# Design review: a minibinder against MntR

The target, transcriptional regulator MntR from the FCB group: MMDIWKEFEHNEITHSGAHYLMTVHKLINEEGYARVSDVARSMHITPGSASIMIKSLKEKGYLEEDRNRFLRLTDEGNRLAQSVSSHRQTLITFLQDVLHIDAEKAEIDACKIEHLISYETGDRMVLFLKILLSGESDAKAFLKRYWDTLESELKST

The starting design, an 82-residue minibinder: MSAEFRARLARFRDLAEAAGDEEALRRYREIEEILELTEEKERELRAAGEYDAEGRREIEEVMEYLVRDLELAEREHRLRNQ

A model of the two together, with the target as the first chain:
Amino acid sequence: MMDIWKEFEHNEITHSGAHYLMTVHKLINEEGYARVSDVARSMHITPGSASIMIKSLKEKGYLEEDRNRFLRLTDEGNRLAQSVSSHRQTLITFLQDVLHIDAEKAEIDACKIEHLISYETGDRMVLFLKILLSGESDAKAFLKRYWDTLESELKST
Amino acid sequence: MSAEFRARLARFRDLAEAAGDEEALRRYREIEEILELTEEKERELRAAGEYDAEGRREIEEVMEYLVRDLELAEREHRLRNQ
Repeated sequence: MMDIWKEFEHNEITHSGAHYLMTVHKLINEEGYARVSDVARSMHITPGSASIMIKSLKEKGYLEEDRNRFLRLTDEGNRLAQSVSSHRQTLITFLQDVLHIDAEKAEIDACKIEHLISYETGDRMVLFLKILLSGESDAKAFLKRYWDTLESELKST
Repeated sequence: MSAEFRARLARFRDLAEAAGDEEALRRYREIEEILELTEEKERELRAAGEYDAEGRREIEEVMEYLVRDLELAEREHRLRNQ
């Protein structure tokens, strides 16, 4: 299991670059292949725009393209993609364990959120959640107060 | 292509260098690299007589991403250096 705090330290691409990388990753997992035109279609953008961003990722060593124009993630690209996946797990933990959202809805909402927020936001949530769920007395007291308040609000609706 | 965007990017680089903010400098390099590719594409479209509505849209779509990435990088820099 990757240590989420180590992943926080190794982010080397912009938010936009990460989104393109994750789209390639998703297409390979779901369809078995990904080409630039498939990425463009998935993101609802022009092939020319997708080509520019994909070229940048290839030049940085996160993607490569075989002779049939199929994209794949390099070892570095896969490590970065797993960092983004760590943000999804952190969001799930926050929604379930702090906000008490049921597991199915928390997973759906985390998947929606992870593609729409910045890396900085995700990283700040990881740091905040680490502190909040640390088990230290101040954090536990805050959570108890929040959960008591939440229970009270739910009763009065 | 916006000379205003390049000026904003250069200012960000200068602020990041002055603060010794390595994360901001990484963001600068990534944005600058994509900007260079985008400018190269724009020059190619113009030279080929293909800087029409579709060619402009391709450039604009990438520029929208770069603006958002720079805005995010600027905000992150400020928070790290408060």

## The site

The binder's second and third helices lay across two stretches of the target. One was the loop around Thr14, leading into a helix that carries Ser16 and Tyr20. The other ran from the loop at Ile45 and Thr46 along a helix bearing nonpolar Ile52 and Met53, then charged Lys55, Glu59 and Lys60.

All structures and effects on binding described here are a model's predictions, not observations. Each round changed the binder only, starting from the running best, and was ranked against that design.

## The Thr14 and Thr46 loops and the surface between them

Round 1 tried Arg27→Glu/Leu79→Phe, which was predicted to be harmless but no help, so the starting design stayed. Binder Arg27 had only grazed target Glu12, Ile13 and Thr14, and Glu27 just brushed target His15. Position 79 made no lasting contact either way. Binder Glu76 gained a hydrogen bond to His15, while binder Ile34 lost contact with target Ser56. Both changes were probably too peripheral to matter.

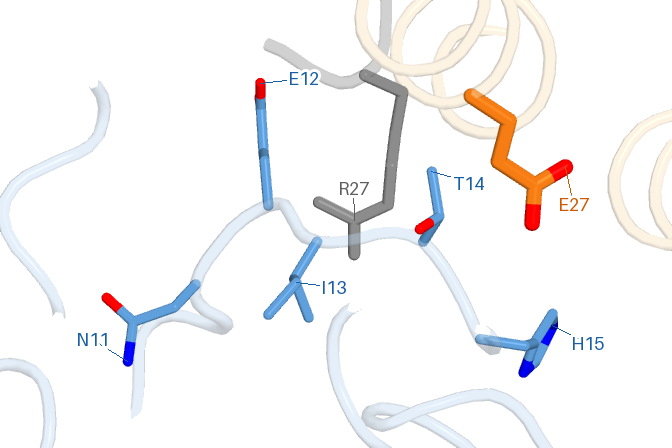
Arg27→Glu beside target Asn11 through His15, with the old side chain in gray, the new one in orange and target residues in blue. These views use one predicted model apiece and draw its polar contacts as dashes; a bond that most other predictions lack is treated as absent in the text.

In round 2, Ile34→Glu ranked worse and was dropped. On the binder's second helix, Ile34 had rested against target Met53 and Ser56. With glutamate there, the binder could not be placed reliably. A likely reason is the cost of pulling a carboxylate out of water to face a nonpolar methionine.

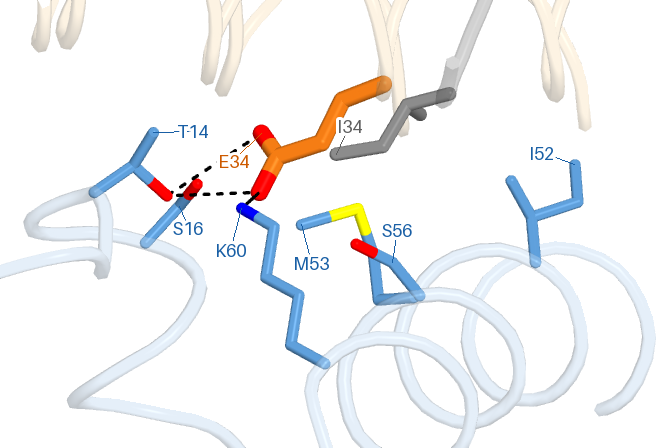
Ile34→Glu, with target Ile52, Met53 and Ser56.

Round 3 combined Glu58→Asn/Asp69→Gln, and the predicted effect was negative, so neither was kept. Binder Glu58 had touched target Thr46 and Gly48. Binder Asp69 had hydrogen-bonded to target Thr14 and Ser16, including the Ser16 backbone. Aspartate suits the start of a helix, where backbone NH groups lack partners, and a longer, neutral glutamine may fit less well. The variant had no dependable pose, however, and either change could have been responsible.

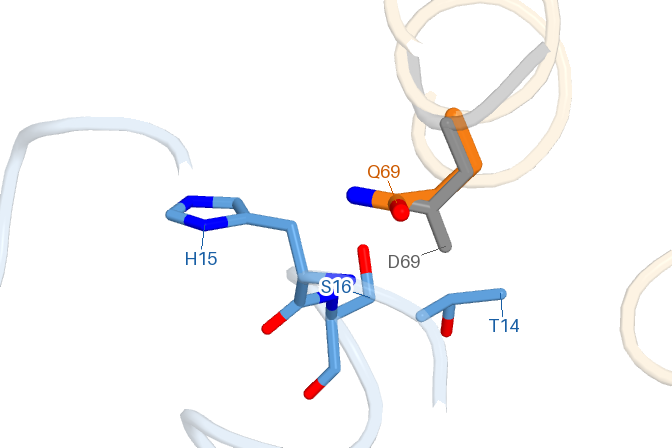
Asp69→Gln, laid onto the earlier design's pose beside target Thr14, His15 and Ser16.

With Glu61→Val/Leu79→Gln in round 4, predicted affinity was about level, and the running best stood. Binder Glu61 had contacted target Ile45, Thr46 and Ser49, hydrogen-bonding to both the side chain and backbone of Thr46. Valine kept only the Ile45 and Ser49 contacts, while binder Glu58 gained a backbone hydrogen bond to Ser49. Position 79 remained off the interface. Nonpolar packing and the new bond may have offset the losses.

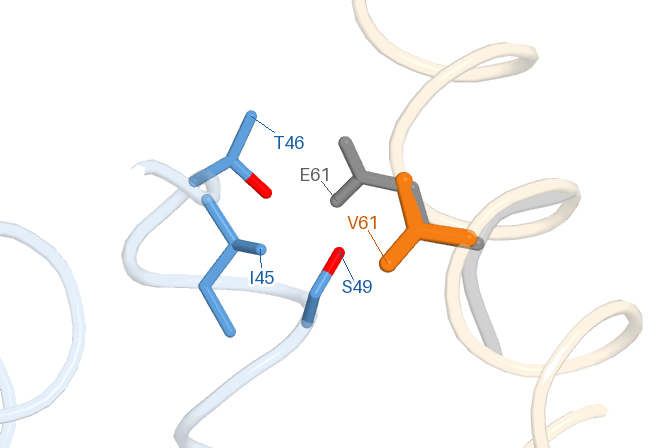
Glu61→Val, with target Ile45, Thr46 and Ser49.

## The Met53 patch and its borders

Round 5 introduced Glu23→Ala/Tyr65→Met, which ranked far better and became the running best. Binder Tyr65 had lain against target Ser16 and Tyr20. Methionine kept both contacts and also reached target Met53. Binder Ala23 lightly touched target Asn11, where glutamate had made no lasting contact, and binder Ile34 lost its contact with target Ser56. A flexible, nonpolar methionine plausibly fitted this patch better than a rigid ring, although the paired changes leave the credit uncertain.

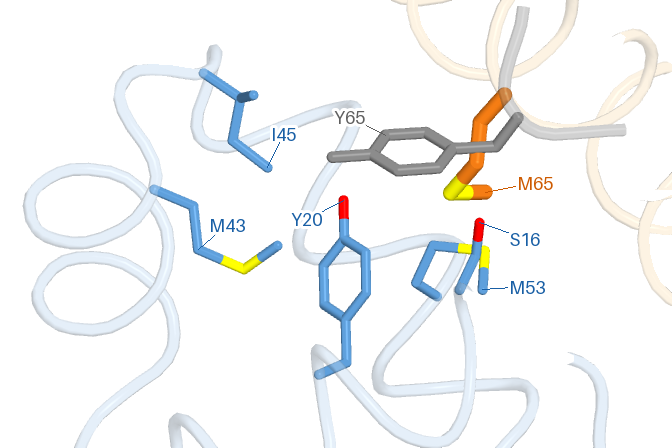
Tyr65→Met among target Ser16, Tyr20, Met43, Ile45 and Met53.

Arg26→Gln/Ile34→Glu, in round 6, was expected to hurt badly and was discarded. In the running best, binder Arg26 only skimmed target Asn11, whereas binder Ile34 sat against target Met53. No reliable pose emerged for the variant. Since Glu34 had already ranked worse alone, a charge beside Met53 is the likelier cause, though Gln26 may have contributed.

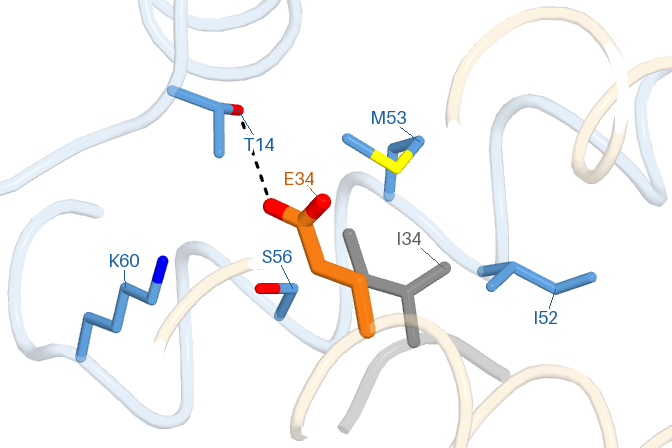
Ile34→Glu, with target Thr14, Ile52, Met53, Ser56 and Lys60.

Round 7 tested Glu58→Leu alone. The predicted effect was neutral, and it was not carried forward. Leucine kept the contact with target Gly48 and exchanged target Thr46 for Ser49 and Ile52. Meanwhile binder Val62 lost its contact with Ile52, and binder Arg26 gained a salt bridge to target Glu12. The packing around Ile52 seems to have moved from one binder residue to another with little net gain.

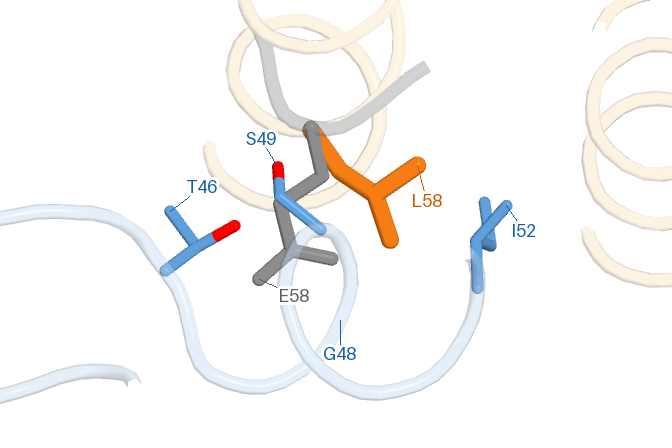
Glu58→Leu beside target Thr46, Gly48, Ser49 and Ile52.

Predicted affinity fell sharply with Glu30→Lys/Asp69→Ser in round 8, and the pair was set aside. Binder Glu30 had contacted target Ile13, Thr14 and Lys60, with hydrogen bonds to the side chain and backbone of Thr14. Binder Asp69 had held Thr14 and Ser16 from the other helix. The variant could not be positioned with confidence. Lysine cannot accept those bonds and may repel Lys60, while serine is shorter than aspartate and uncharged, so either change could explain the fall.

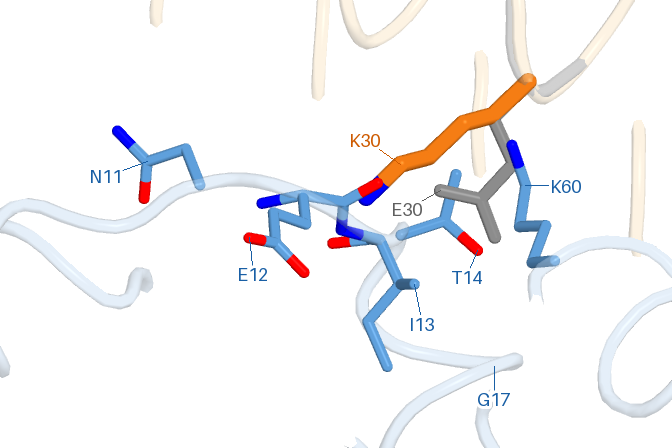
Glu30→Lys, laid onto the earlier design's pose near target Ile13, Thr14 and Lys60.

Round 9, Glu61→Ala/Met65→Tyr, ranked far worse and left the running best in place. Alanine removed the binder carboxylate that had bonded to target Thr46, and tyrosine replaced the methionine that had reached target Met53. There was no trustworthy pose from which to read new contacts. Binder Ala23 was still present, so it could not sustain the round 5 gain against these two changes.

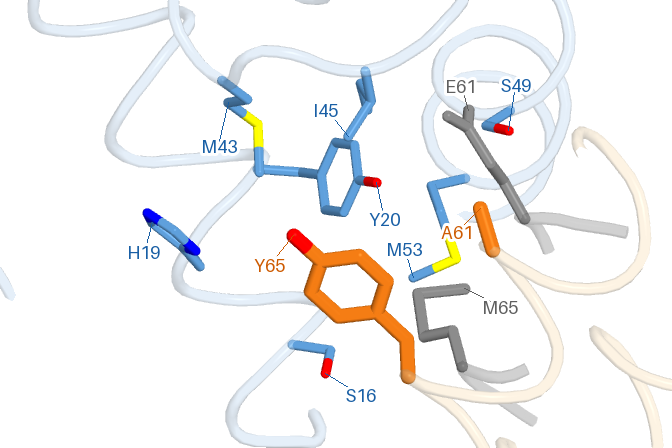
Glu61→Ala/Met65→Tyr, with target Ser16, Tyr20, Ile45, Ser49 and Met53.

The single change Met65→Glu in round 10 was predicted to be very harmful, and methionine stayed. It had nestled against target Ser16, Tyr20 and Met53, whereas the glutamate variant found no convincing placement. The two side chains are similar in length, which suggests that this patch needs nonpolar character as well as reach.

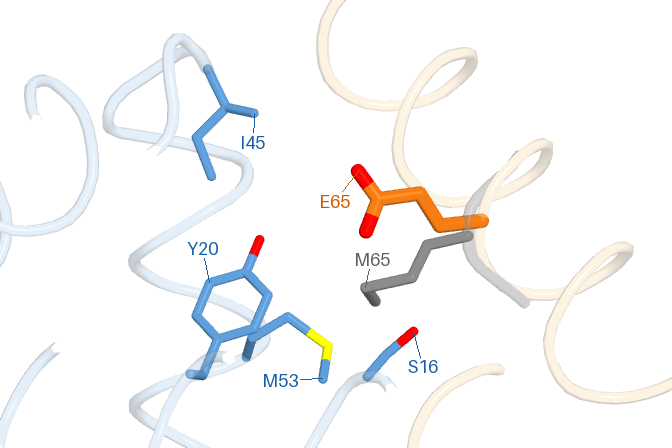
Met65→Glu, laid onto the earlier design's pose among target Ser16, Tyr20, Ile45 and Met53.

## Along the Ser16 and Ile52 helices

Round 11 paired Glu33→His/Asp69→Asn, with a strongly negative predicted effect, and neither was retained. Binder position 33 traded a salt bridge with target Lys60 for a hydrogen bond to target Glu59. Binder Asn69 still touched target Thr14 but made none of aspartate's hydrogen bonds.

The pose also shifted. Binder Arg27 lost its hold on target Ile13 and Thr14, and binder Met65 left target Ser16. New links formed from binder Glu40 to target Lys55 and from binder Glu58 to the target's Gly48 backbone. Asparagine is nearly the size of aspartate, so the lost bonds hint that charge matters at position 69, though His33 may share the blame.

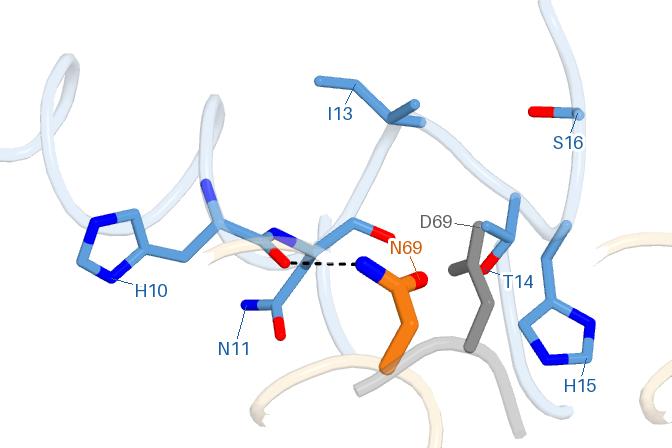
Asp69→Asn beside target Ile13, Thr14, His15 and Ser16.

In round 12, Ile34→Val ranked about the same, so isoleucine remained. Valine, one carbon smaller, preserved the contact with target Met53. Together with the glutamate results, this suggests that being nonpolar mattered more here than exact size.

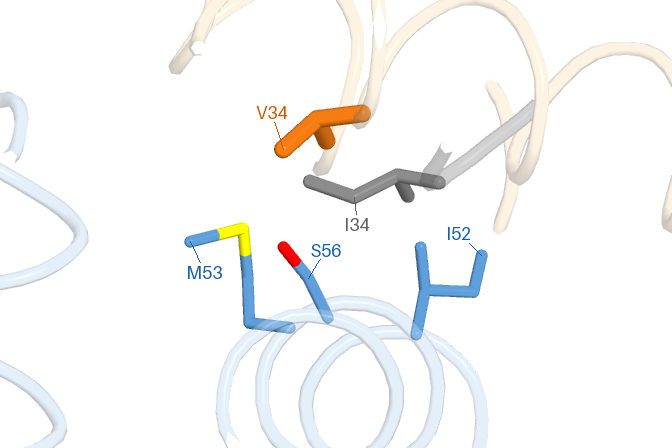
Ile34→Val, with target Ile52, Met53 and Ser56.

Val62→Ile, in round 13, was expected to hurt and was not adopted. On the binder's third helix, Val62 had fitted against target Ser49 and Ile52. Isoleucine kept both and added target Met53, but binder Met65 lost contact with target Tyr20. The extra carbon may have crowded the patch, costing more in neighboring packing than it gained.

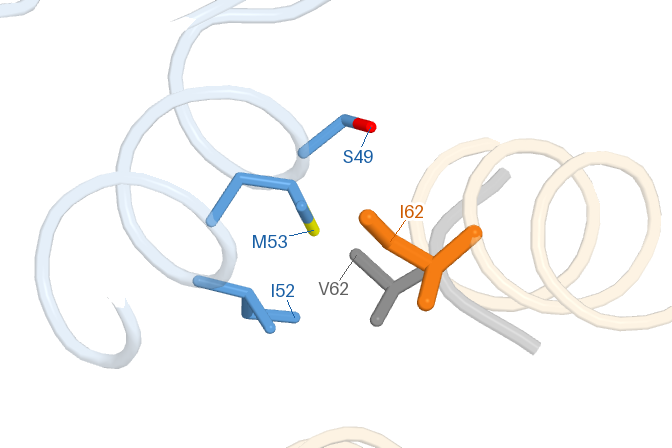
Val62→Ile facing target Ser49, Ile52 and Met53.

Round 14 tried Glu61→Ile/Met65→Tyr, and predicted affinity fell, leaving the running best unchanged. Like valine in round 4, binder Ile61 touched target Ile45 and Ser49 without bonding to Thr46, and binder Glu58 again gained a backbone hydrogen bond to Ser49. Binder Tyr65 contacted target Ser16 and Tyr20 but missed Met53. Because the similar valine had been tolerated, the return to tyrosine is the more probable cause.

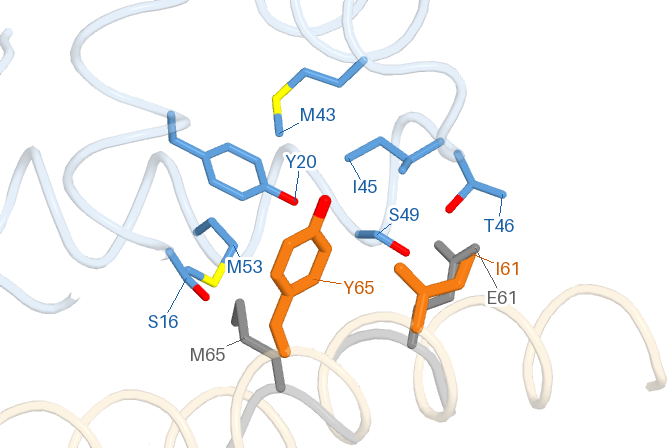
Glu61→Ile/Met65→Tyr, with target Ser16, Tyr20, Ile45, Thr46, Ser49 and Met53.

Asp69→Gln/Glu76→Thr ranked far worse in round 15 and was dropped. Binder Glu76 had no persistent target contact in the running best, while binder Asp69 supplied the hydrogen bonds to target Thr14 and Ser16. As with the earlier Gln69 variant, the modelled pose was unreliable. Losing aspartate is the simplest explanation, although that change was not tested alone.

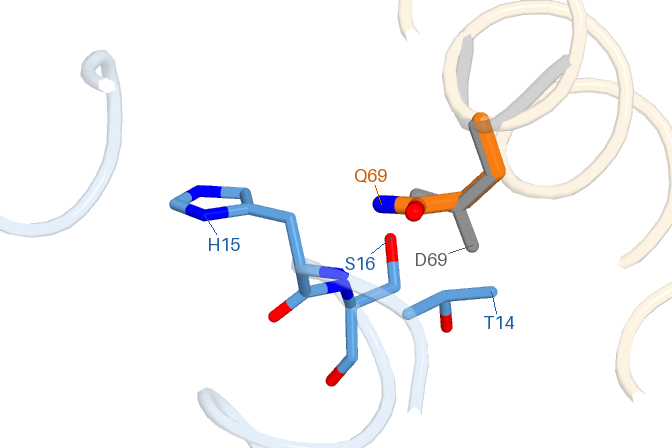
Asp69→Gln, superposed on the earlier design's pose with target Thr14, His15 and Ser16.

## The rim at Ile13, Glu59 and Thr46

Round 16 brought Arg27→Tyr/Glu33→Arg, which was predicted to be helpful and became the running best. Binder Arg27 had hydrogen-bonded to the backbone of target Ile13 and touched Thr14. Tyrosine lay against both residues without that bond. At binder position 33, reversing the charge moved the salt bridge from target Lys60 to neighboring Glu59. The ring may cover the loop well, and arginine may pair more favorably with this mixed-charge edge, but their contributions were not separated.

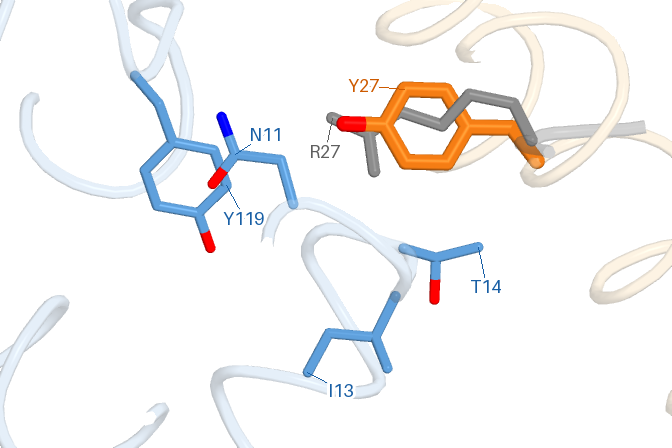
Arg27→Tyr, with target Asn11, Ile13, Thr14 and Tyr119.

With Glu58→Ser in round 17, predicted affinity rose, and the change was kept. Glutamate had leaned on target Thr46 and Gly48 without a hydrogen bond. Serine held the Gly48 contact and bonded to Thr46. Leucine had also removed the charge without improving the ranking, so the benefit probably came from a small polar side chain fitting close to the loop.

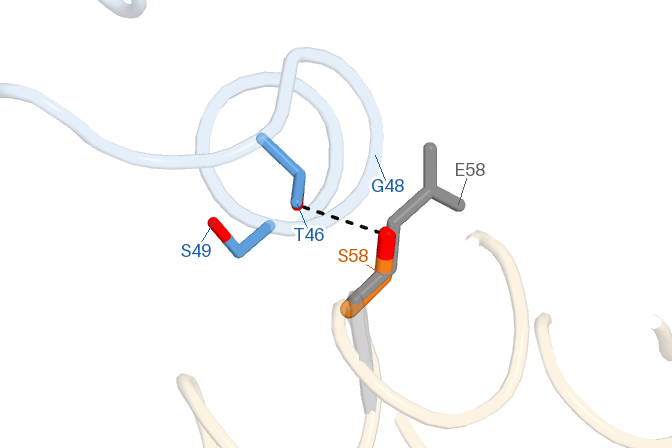
Glu58→Ser near target Thr46, Gly48 and Ser49, with the old binder laid onto the new pose.

## The whole interface

The best design overall came from round 17 and ranked far better than the start. It carried Glu23→Ala/Arg27→Tyr/Glu33→Arg/Glu58→Ser/Tyr65→Met, and its interface was predicted with confidence.

Its sequence: MSAEFRARLARFRDLAEAAGDEAALRYYREIERILELTEEKERELRAAGEYDAEGRRSIEEVMEMLVRDLELAEREHRLRNQ

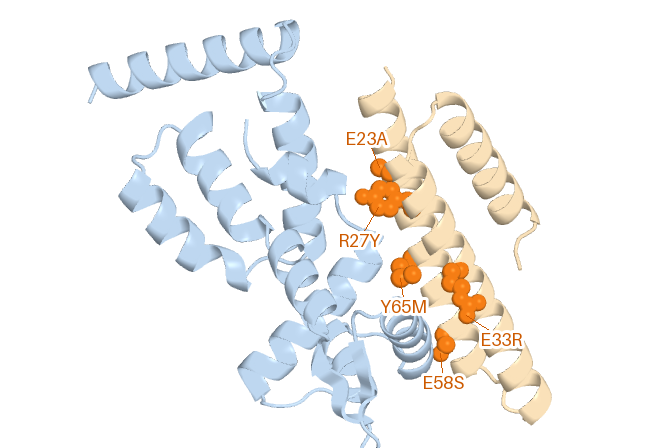
The final complex, with the target in pale blue, the binder in pale orange and side chains that differ from the start as orange spheres.

The predictions favor a closely fitted nonpolar center over target Ile52 and Met53. On the binder, that means methionine at 65, isoleucine or valine at 34, and valine at 62. Beside it, they favor binder Glu30 and Asp69, whose carboxylates hydrogen-bonded to the target around Thr14 and Ser16. Every variant lacking Asp69 ranked worse, though each carried a second change, and Glu30 was only replaced together with it.

The edges allowed more choice. At the target's Thr46 loop, the predictions favor a small hydrogen-bonding serine at binder position 58, with glutamate at 61, where valine was also tolerated. As a pair, they favor binder Tyr27 against target Ile13 and Thr14 and binder Arg33 opposite target Glu59.

On the same predicted evidence, a binder should avoid glutamate at 34 or 65, extra bulk at 62, and probably tyrosine at 65 or a neutral substitute for Asp69.